# Substitutions in a minibinder against a bacterial four helix bundle protein

The binder covers a mostly helical surface of its target, a bacterial four helix bundle protein, where charged side chains lie among nonpolar ones and loops border the helices. The binder is a 90-residue minibinder that meets this surface with β-strands and loops.

Target sequence: MFRFEELEIWKLSVSYANEMYKLAGAFPQKEMYALADQLRRAAVSISNNIAEGSGGTNKDFSNFLSMAVKSALETVNILYIAENQDYISKEIRLVHYEKAEEIIRKIRSFRNRLAANE

Starting binder sequence: MIIKVKVPGLKAASGELLGSVQVVKVSPKLYVEVEADVADPNKLNVWVYQKVGGKERLVAFAKVDRKKSEHEIKYKDRNGEKIKQILTLQ

Here is the predicted structure of the unmutated complex.
């Protein structure tokens, strides 16, 4: 079992990516290589950065975790655009907004503990 | 896993969770997709779709406790009206 497989932040980010894939699939066909593609890529980047960072030093991991936070923020921006285009409801955007906020908070908390243990 | 979804005022639909996604038609204009949550084995992801003008629109998402038999899902329809949908897992 790789280190990242045990991390709550990694498990949550994979769950979130799966949800983002479902949302992206609900966008109209014209968005396949545009907004939907951007959402999927940003969502995968969250868990990918956590996994990749877990293989390095704590300093490296901290830098990758910052990139994971940036990718999570990118998904939130895309969800607002999707709501404005009426591809998803405000209620769906709010539920996933809260999930992204939880993920970001837990990544930052983990990052703080990582620095404290150096 | 076998999951049946009931919508108040509609006939019960039956379906089976086969692998990662189970689709349950609730009515001519409403269907539900159910899948296991990767992060929490006690949770199911529930996606609610509604046909509007011949197009399918994702109108609700909820994470529900696999052990709880009834779940409240809230969403707004196309006119902005708040809808409360009760899902029954069997």
């Amino acid at each position: 079992m790789f280190r990242f497989e045990e991390l709550e932040i990694w498990k949550l980010s994979v769950s979130y990516a799966n949800e983002m894939y479902k949302l992206a699939g609900a966008f109209p066909q014209k968005e396949m290589y545009a907004l939907a593609d951007q959402l999927r890529r940003a969502a995968v980047s969250i868990s990918n950065n956590i996994a990749e960072g877990s293989g390095g030093t704590n300093k490296d991991f901290s830098n990758f975790l910052s990139m994971a936070v940036k990718s999570a923020l990118e998904t939130v921006n895309i969800l607002y655009i999707a709501e404005n285009q009426d591809y998803i409801s405000k209620e769906i955007r709010l539920v996933h907004y809260e999930k992204a906020e939880e993920i970001i908070r837990k990544i930052r908390s983990f990052r703080n503990r990582l620095a404290a243990n150096e | 896993m076998i999951i049946k979804v009931k919508v108040p005022g509609l006939k019960a639909a039956s379906g089976e969770l086969l692998g990662s996604v189970q689709v349950v038609k609730v009515s001519p204009k409403l269907y539900v997709e159910v899948e296991a949550d990767v992060a929490d084995p006690n949770k199911l992801n529930v996606w609610v779709y509604q046909k509007v003008g011949g197009k399918e629109r994702l109108v609700a998402f909820a994470k529900v406790d696999r052990k709880k038999s009834e779940h409240e899902i809230k969403y707004k329809d196309r006119n902005g009206e708040k809808i409360k949908q009760i899902l029954t897992l069997q």

All structures are predicted, and all changes in binding are computed from them rather than measured. Each variant is made from, and compared with, the best design so far, called the reference.

## The strands facing the target helices

Y49E/K74H replaces binder Tyr49, which grazes target Lys22, and binder Lys74, which has no stable target contact. In this model, the pair appears to leave binding no better or worse. Glu49 also only grazes Lys22, and His74 stays unengaged. Binder Arg57 and Leu58 gain contact with target Ser89 and Lys22, respectively, while binder Glu35 loses its salt bridge to Lys22, so the changes may cancel. The starting design remains the reference.

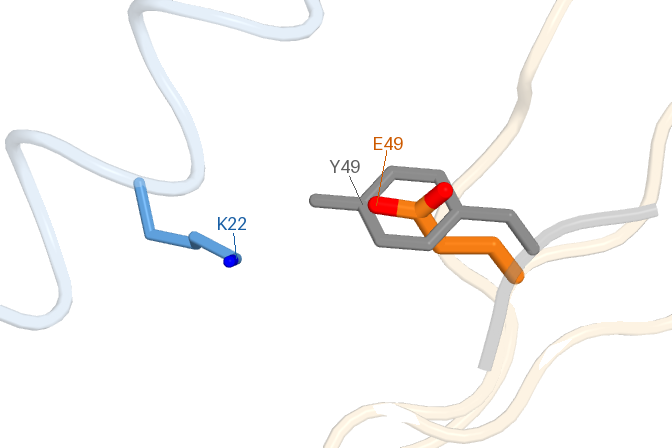
Y49E is shown beside target Lys22, with the old side chain in gray, the new one in orange and the target in blue. In every panel, a dashed line is a polar contact in that particular model; only those that persist from model to model count as bonds in the text.

E35W removes a binder glutamate that forms a salt bridge with target Lys22. Predicted binding is down against the reference. The variant has no reliable bound position, so its contacts are unknown. Lost charge pairing, the bulk of the indole, or both may be responsible.

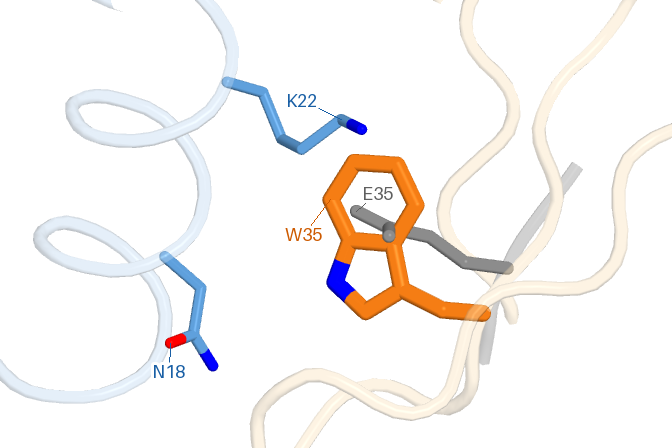
E35W is shown with target Asn18 and Lys22.

D37I/F61Q changes binder Asp37, a loop residue that hydrogen bonds to target Ser15 near the like-charged Glu19, and binder Phe61, which rests on target Glu19, Val95 and His96. Computed binding comes out weaker, and the placement of the binder is uncertain. Isoleucine cannot make the side-chain hydrogen bond and glutamine lacks an aromatic face, but their effects cannot be separated.

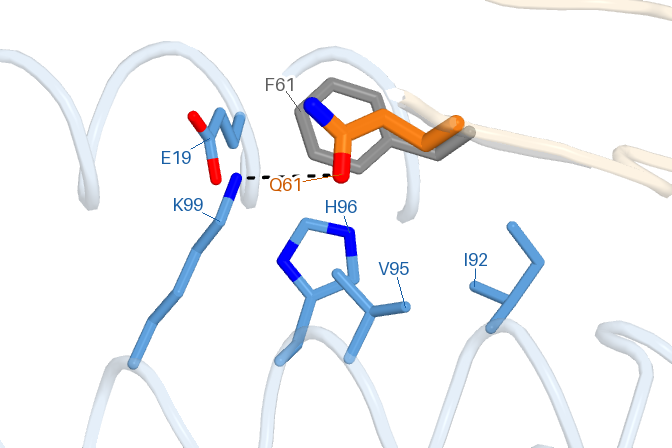
F61Q is shown with target Glu19, Ile92, Val95, His96 and Lys99.

F61R alters only the binder ring that lies against target Glu19, Val95 and His96. The binder is predicted to bind less tightly, with no well-defined complex. Although arginine could pair with Glu19, a flexible, charged chain probably covers this partly nonpolar patch less well.

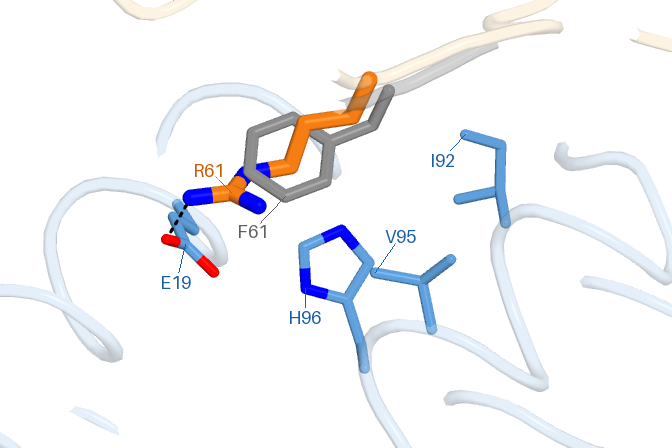
F61R is shown with target Glu19, Ile92, Val95 and His96.

E33D/K63I affects the salt bridges from binder Glu33 to target Lys22 and from binder Lys63 to target Glu19. Lys63 also lies near the like-charged target Lys99. Predicted affinity falls, and no dependable arrangement emerges. Aspartate shortens the reach of one charge and isoleucine removes the other, so either could contribute.

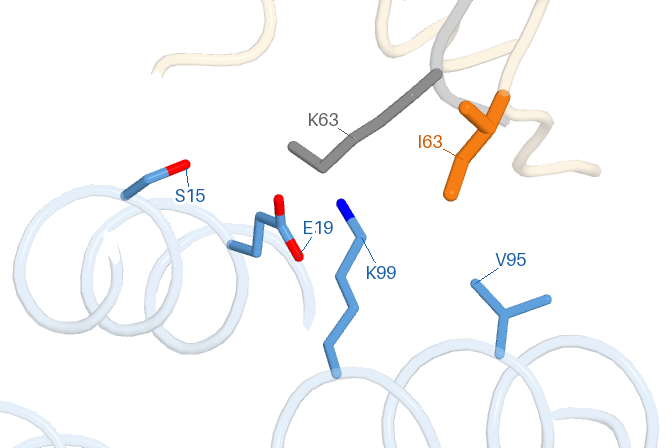
K63I is shown with target Ser15, Glu19, Val95 and Lys99.

## The loop beside target Lys11 and Leu12

A39T enlarges a binder loop alanine that sits against target Lys11 and Leu12. In this model, binding appears essentially unchanged. Thr39 touches Lys11 but no longer Leu12, which suggests that the larger side chain is tolerated without adding anything useful. Alanine is retained.

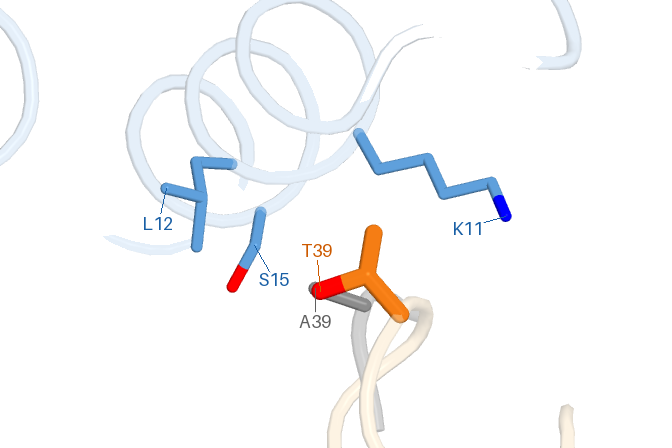
A39T is shown with target Lys11, Leu12 and Ser15.

## Strand 6 and the surrounding sheet

F61R/K76Y replaces binder Phe61, on target Glu19, Val95 and His96, together with binder Lys76, which skims target Glu91. Modelled binding drops below that of the reference, and the binder cannot be placed with confidence. F61R alone behaves similarly, so there is no sign that Tyr76 compensates for it.

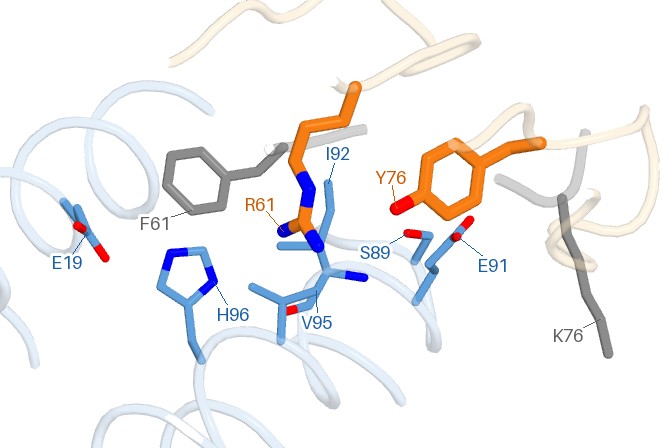
F61R/K76Y is laid onto the earlier design's pose, with target residues including Glu19, Glu91, Val95 and His96.

F61Y/K74R adds a hydroxyl to the same binder ring and exchanges the unengaged binder Lys74 for arginine. Predicted binding comes out weaker, without a trustworthy structure of the complex. The hydroxyl may be hard to accommodate against the target, although its effect is not isolated from that of Arg74.

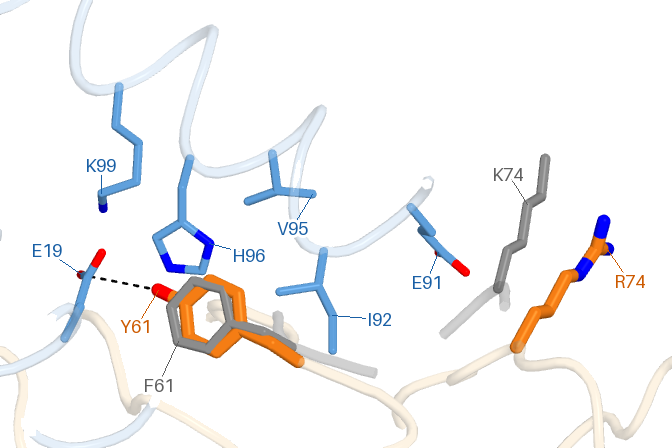
F61Y/K74R is shown with target residues including Glu19, Glu91, Val95 and His96.

F61S puts a small polar side chain in place of the binder ring covering target Glu19, Val95 and His96. The binder is expected to hold the target less tightly. Its contacts are unresolved, but serine is probably too short to fill the vacated space.

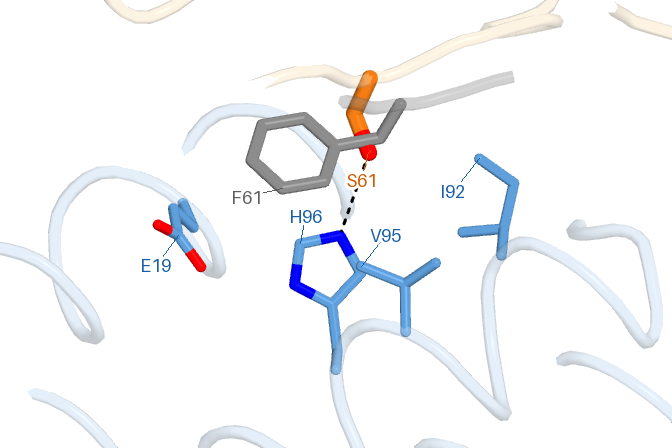
F61S is shown with target Glu19, Ile92, Val95 and His96.

E16K/K63Q changes binder Glu16, which has no lasting target contact, and binder Lys63, which pairs with target Glu19 near Lys99. Computed affinity is about level. Lys16 remains unengaged and Gln63 only brushes target Lys99. Binder Phe61 gains contact with Lys99, while binder Leu58 leaves target Ala26. Relief of repulsion from Lys99 may offset the lost salt bridge. Neither substitution is kept.

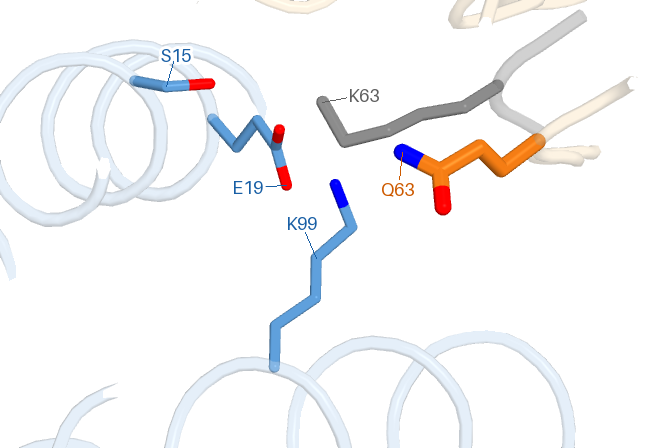
K63Q is shown with target Ser15, Glu19 and Lys99.

R57W replaces a binder arginine on strand 6 that has only marginal contact with target Asp86. In this model, the substitution appears to make the binder far better at binding the target. Trp57 is just as marginal against Asp86, but binder Arg78 now forms a salt bridge with that residue, and binder Phe61 loses contact with target Glu19. Removing one arginine may let the other approach Asp86, though these contacts do not fully explain so large a gain. This variant becomes the reference.

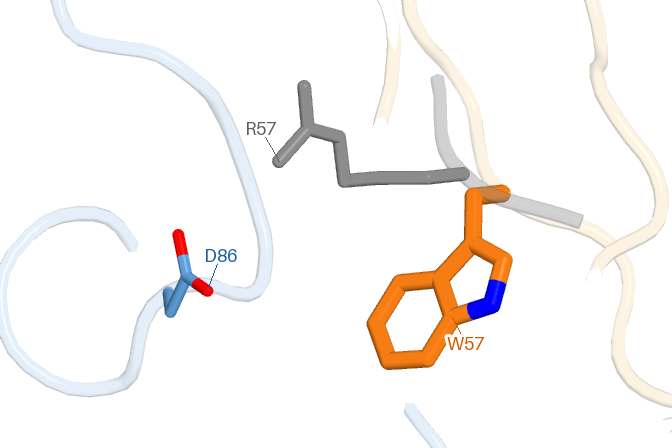
R57W is shown with target Asp86.

## The loop over target Ser15 and the interface rim

V38F/K55Q changes binder Val38, which lies on target Val14 and Ser15, and binder Lys55, which has no consistent partner. Predicted binding is up against the reference. Phe38 keeps the valine's contacts and extends to target Trp10 and Lys11. Gln55 settles against target Pro28, while binder Leu58 loses target Ala26. Wider coverage at either substituted position could account for the gain, and both substitutions are carried forward.

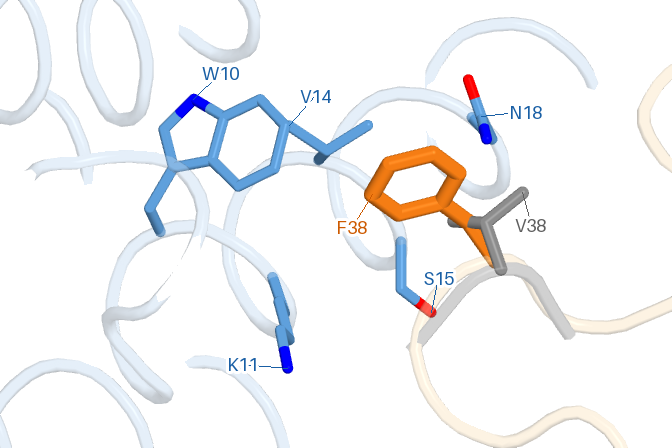
V38F is shown with target Trp10, Lys11, Val14, Ser15 and Asn18.

F38D exchanges the binder ring spanning target Trp10, Lys11, Val14 and Ser15 for a short acid. Computed binding comes out far weaker. Asp38 hydrogen bonds to target Asn18, but the ring's packing is gone and binder Ala39 loses target Lys11. A polar contact seems a poor trade for covering this largely nonpolar patch.

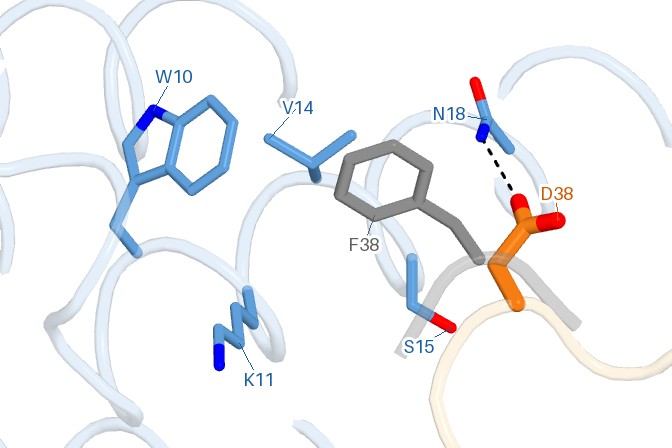
F38D is shown with target Trp10, Lys11, Val14, Ser15 and Asn18.

D37H replaces the binder aspartate that hydrogen bonds to target Ser15 close to the negative Glu19. The binder is predicted to bind much less tightly. His37 preserves the hydrogen bond, yet binder Ala39 loses target Leu12, binder Trp47 loses target Leu23, and binder Lys63 no longer pairs with Glu19. The larger side chain may shift how the binder sits, outweighing any relief of charge repulsion.

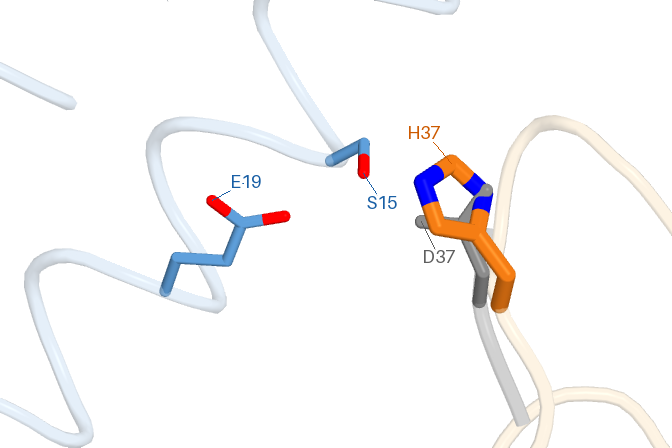
D37H is shown with target Ser15 and Glu19.

V21S changes a binder valine on strand 3 that just reaches target Lys22. Predicted affinity rises. Ser21 has no persistent target contact, but binder Gln55 gains a hydrogen bond to the backbone of target Ala26, and binder Leu58 meets target Leu23. The effect appears indirect, perhaps because a smaller side chain lets the sheet settle closer. V21S joins the reference.

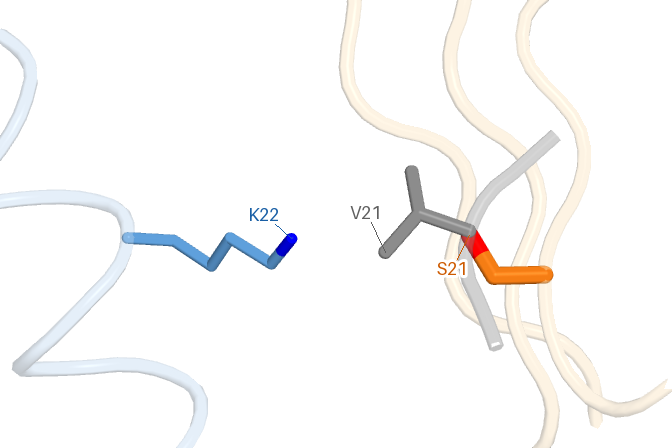
V21S is shown with target Lys22.

## Strands 4 and 6 across the target face

F61R is now made in the updated reference, where binder Phe61 lies on target Val95 and His96. In this model, it appears to worsen binding. Arg61 lies along target Glu19 and His96, forming a salt bridge with the former and a hydrogen bond with the latter, but it leaves Val95. These polar bonds apparently do not repay the loss of the ring's packing.

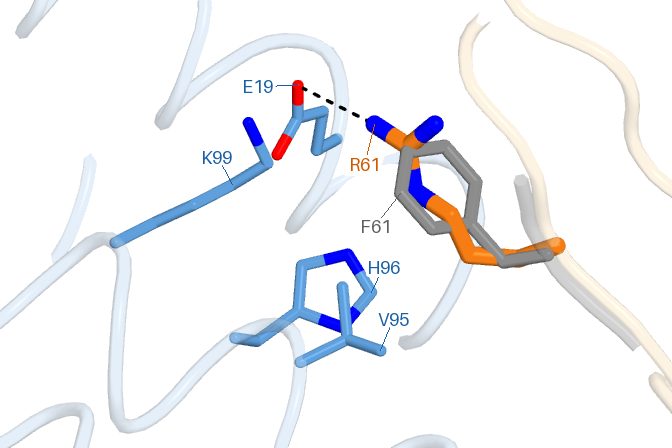
F61R is shown with target Glu19, Val95, His96 and Lys99.

F61I places a branched aliphatic side chain where the binder ring meets target Val95 and His96. Modelled binding is down against the reference. Ile61 contacts target Ile92 and Val95 but not His96. Nonpolar character alone seems insufficient, and a flat ring may be what best spans Val95 and His96 together.

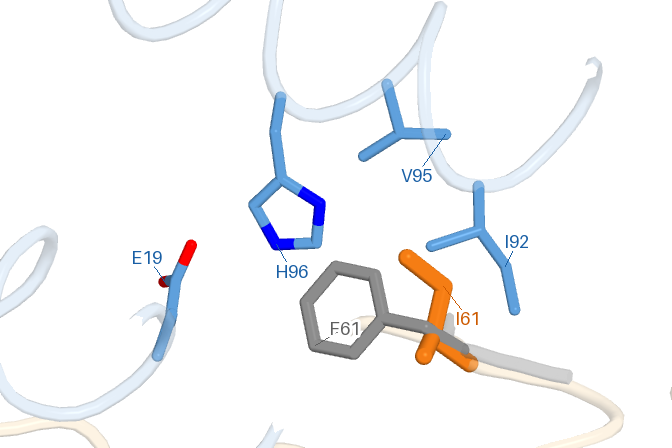
F61I is shown with target Glu19, Ile92, Val95 and His96.

A60G removes a binder methyl group from a position that only grazes target Ile92. Computed binding comes out about equal to that of the reference. Gly60 makes similarly faint contact, so the methyl probably contributes little to the interface. Ala60 is retained.

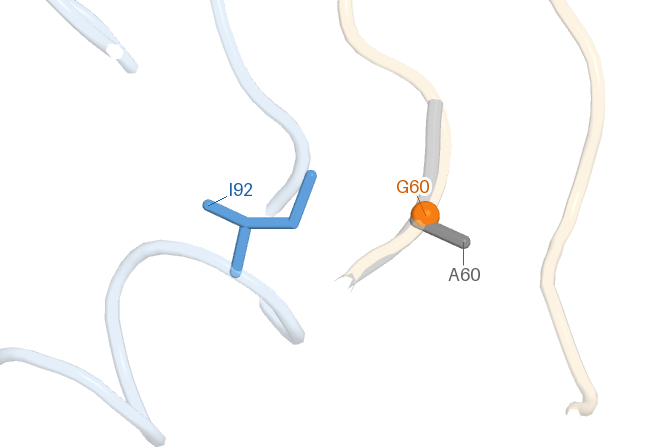
A60G is shown with target Ile92.

E35T/W57F changes binder Glu35, which pairs with target Lys22, and binder Trp57, which in the current reference rests on target Pro28 and Tyr87. The binder is predicted to bind less tightly. Thr35 scarcely reaches Lys22, and Phe57 has no stable contact. Binder Gln55 also loses its hydrogen bond to target Ala26, and binder Leu58 leaves target Leu23. The lost charge and the smaller ring are both plausible causes.

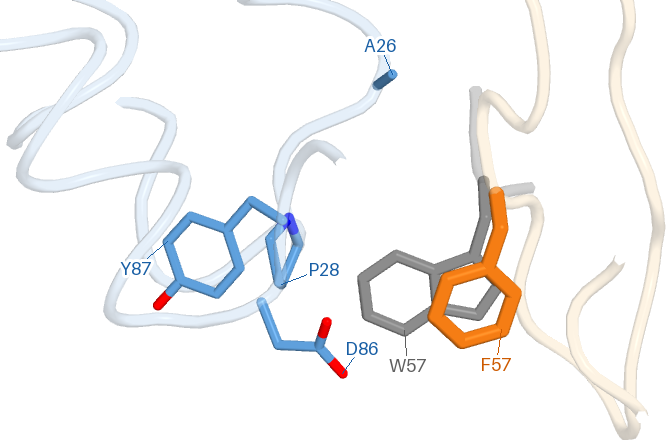
W57F is shown with target Ala26, Pro28, Asp86 and Tyr87.

## The complete interface

The best design of the series carries V21S/V38F/K55Q/R57W. Its predicted binding is far better than that of the starting design, and its interface is modelled with confidence.

Final binder sequence: MIIKVKVPGLKAASGELLGSSQVVKVSPKLYVEVEADFADPNKLNVWVYQKVGGQEWLVAFAKVDRKKSEHEIKYKDRNGEKIKQILTLQ

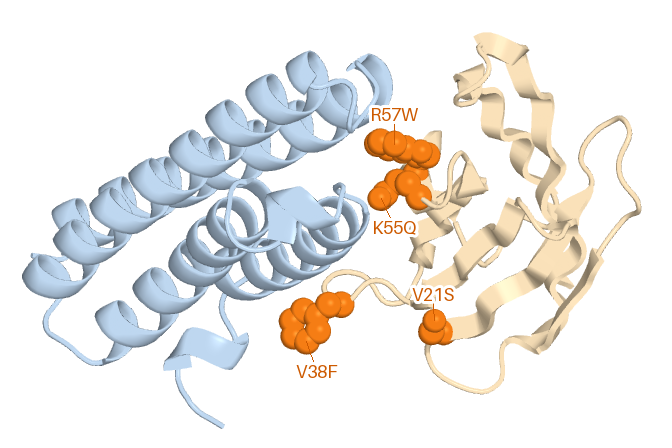
The final complex is shown with the target in pale blue, the binder in pale orange and the side chains that differ from the start as orange spheres.

The predictions favor a binder that covers this target's nonpolar patches with aromatic side chains. These are Phe38 against target Trp10 and Val14, Phe61 across target Val95 and His96, and Trp57 on target Pro28 and Tyr87. Binder Trp47 and Leu58 add packing around target Leu23, although neither is varied here.

Around this packing, the favored design matches the target's charges, with binder Glu33 and Glu35 at target Lys22, binder Arg78 at target Asp86, and the apparently more replaceable binder Lys63 at target Glu19. A compact Asp37 on the binder hydrogen bonds to target Ser15, and binder Gln55 to the backbone of target Ala26. Serine is preferred to valine at binder position 21, while positions 39 and 60 tolerate the small changes tried.

The predictions disfavor replacing binder Phe61, even with a side chain that adds polar bonds. They also argue against aspartate at binder position 38, histidine at 37 and tryptophan in place of the acid at 35.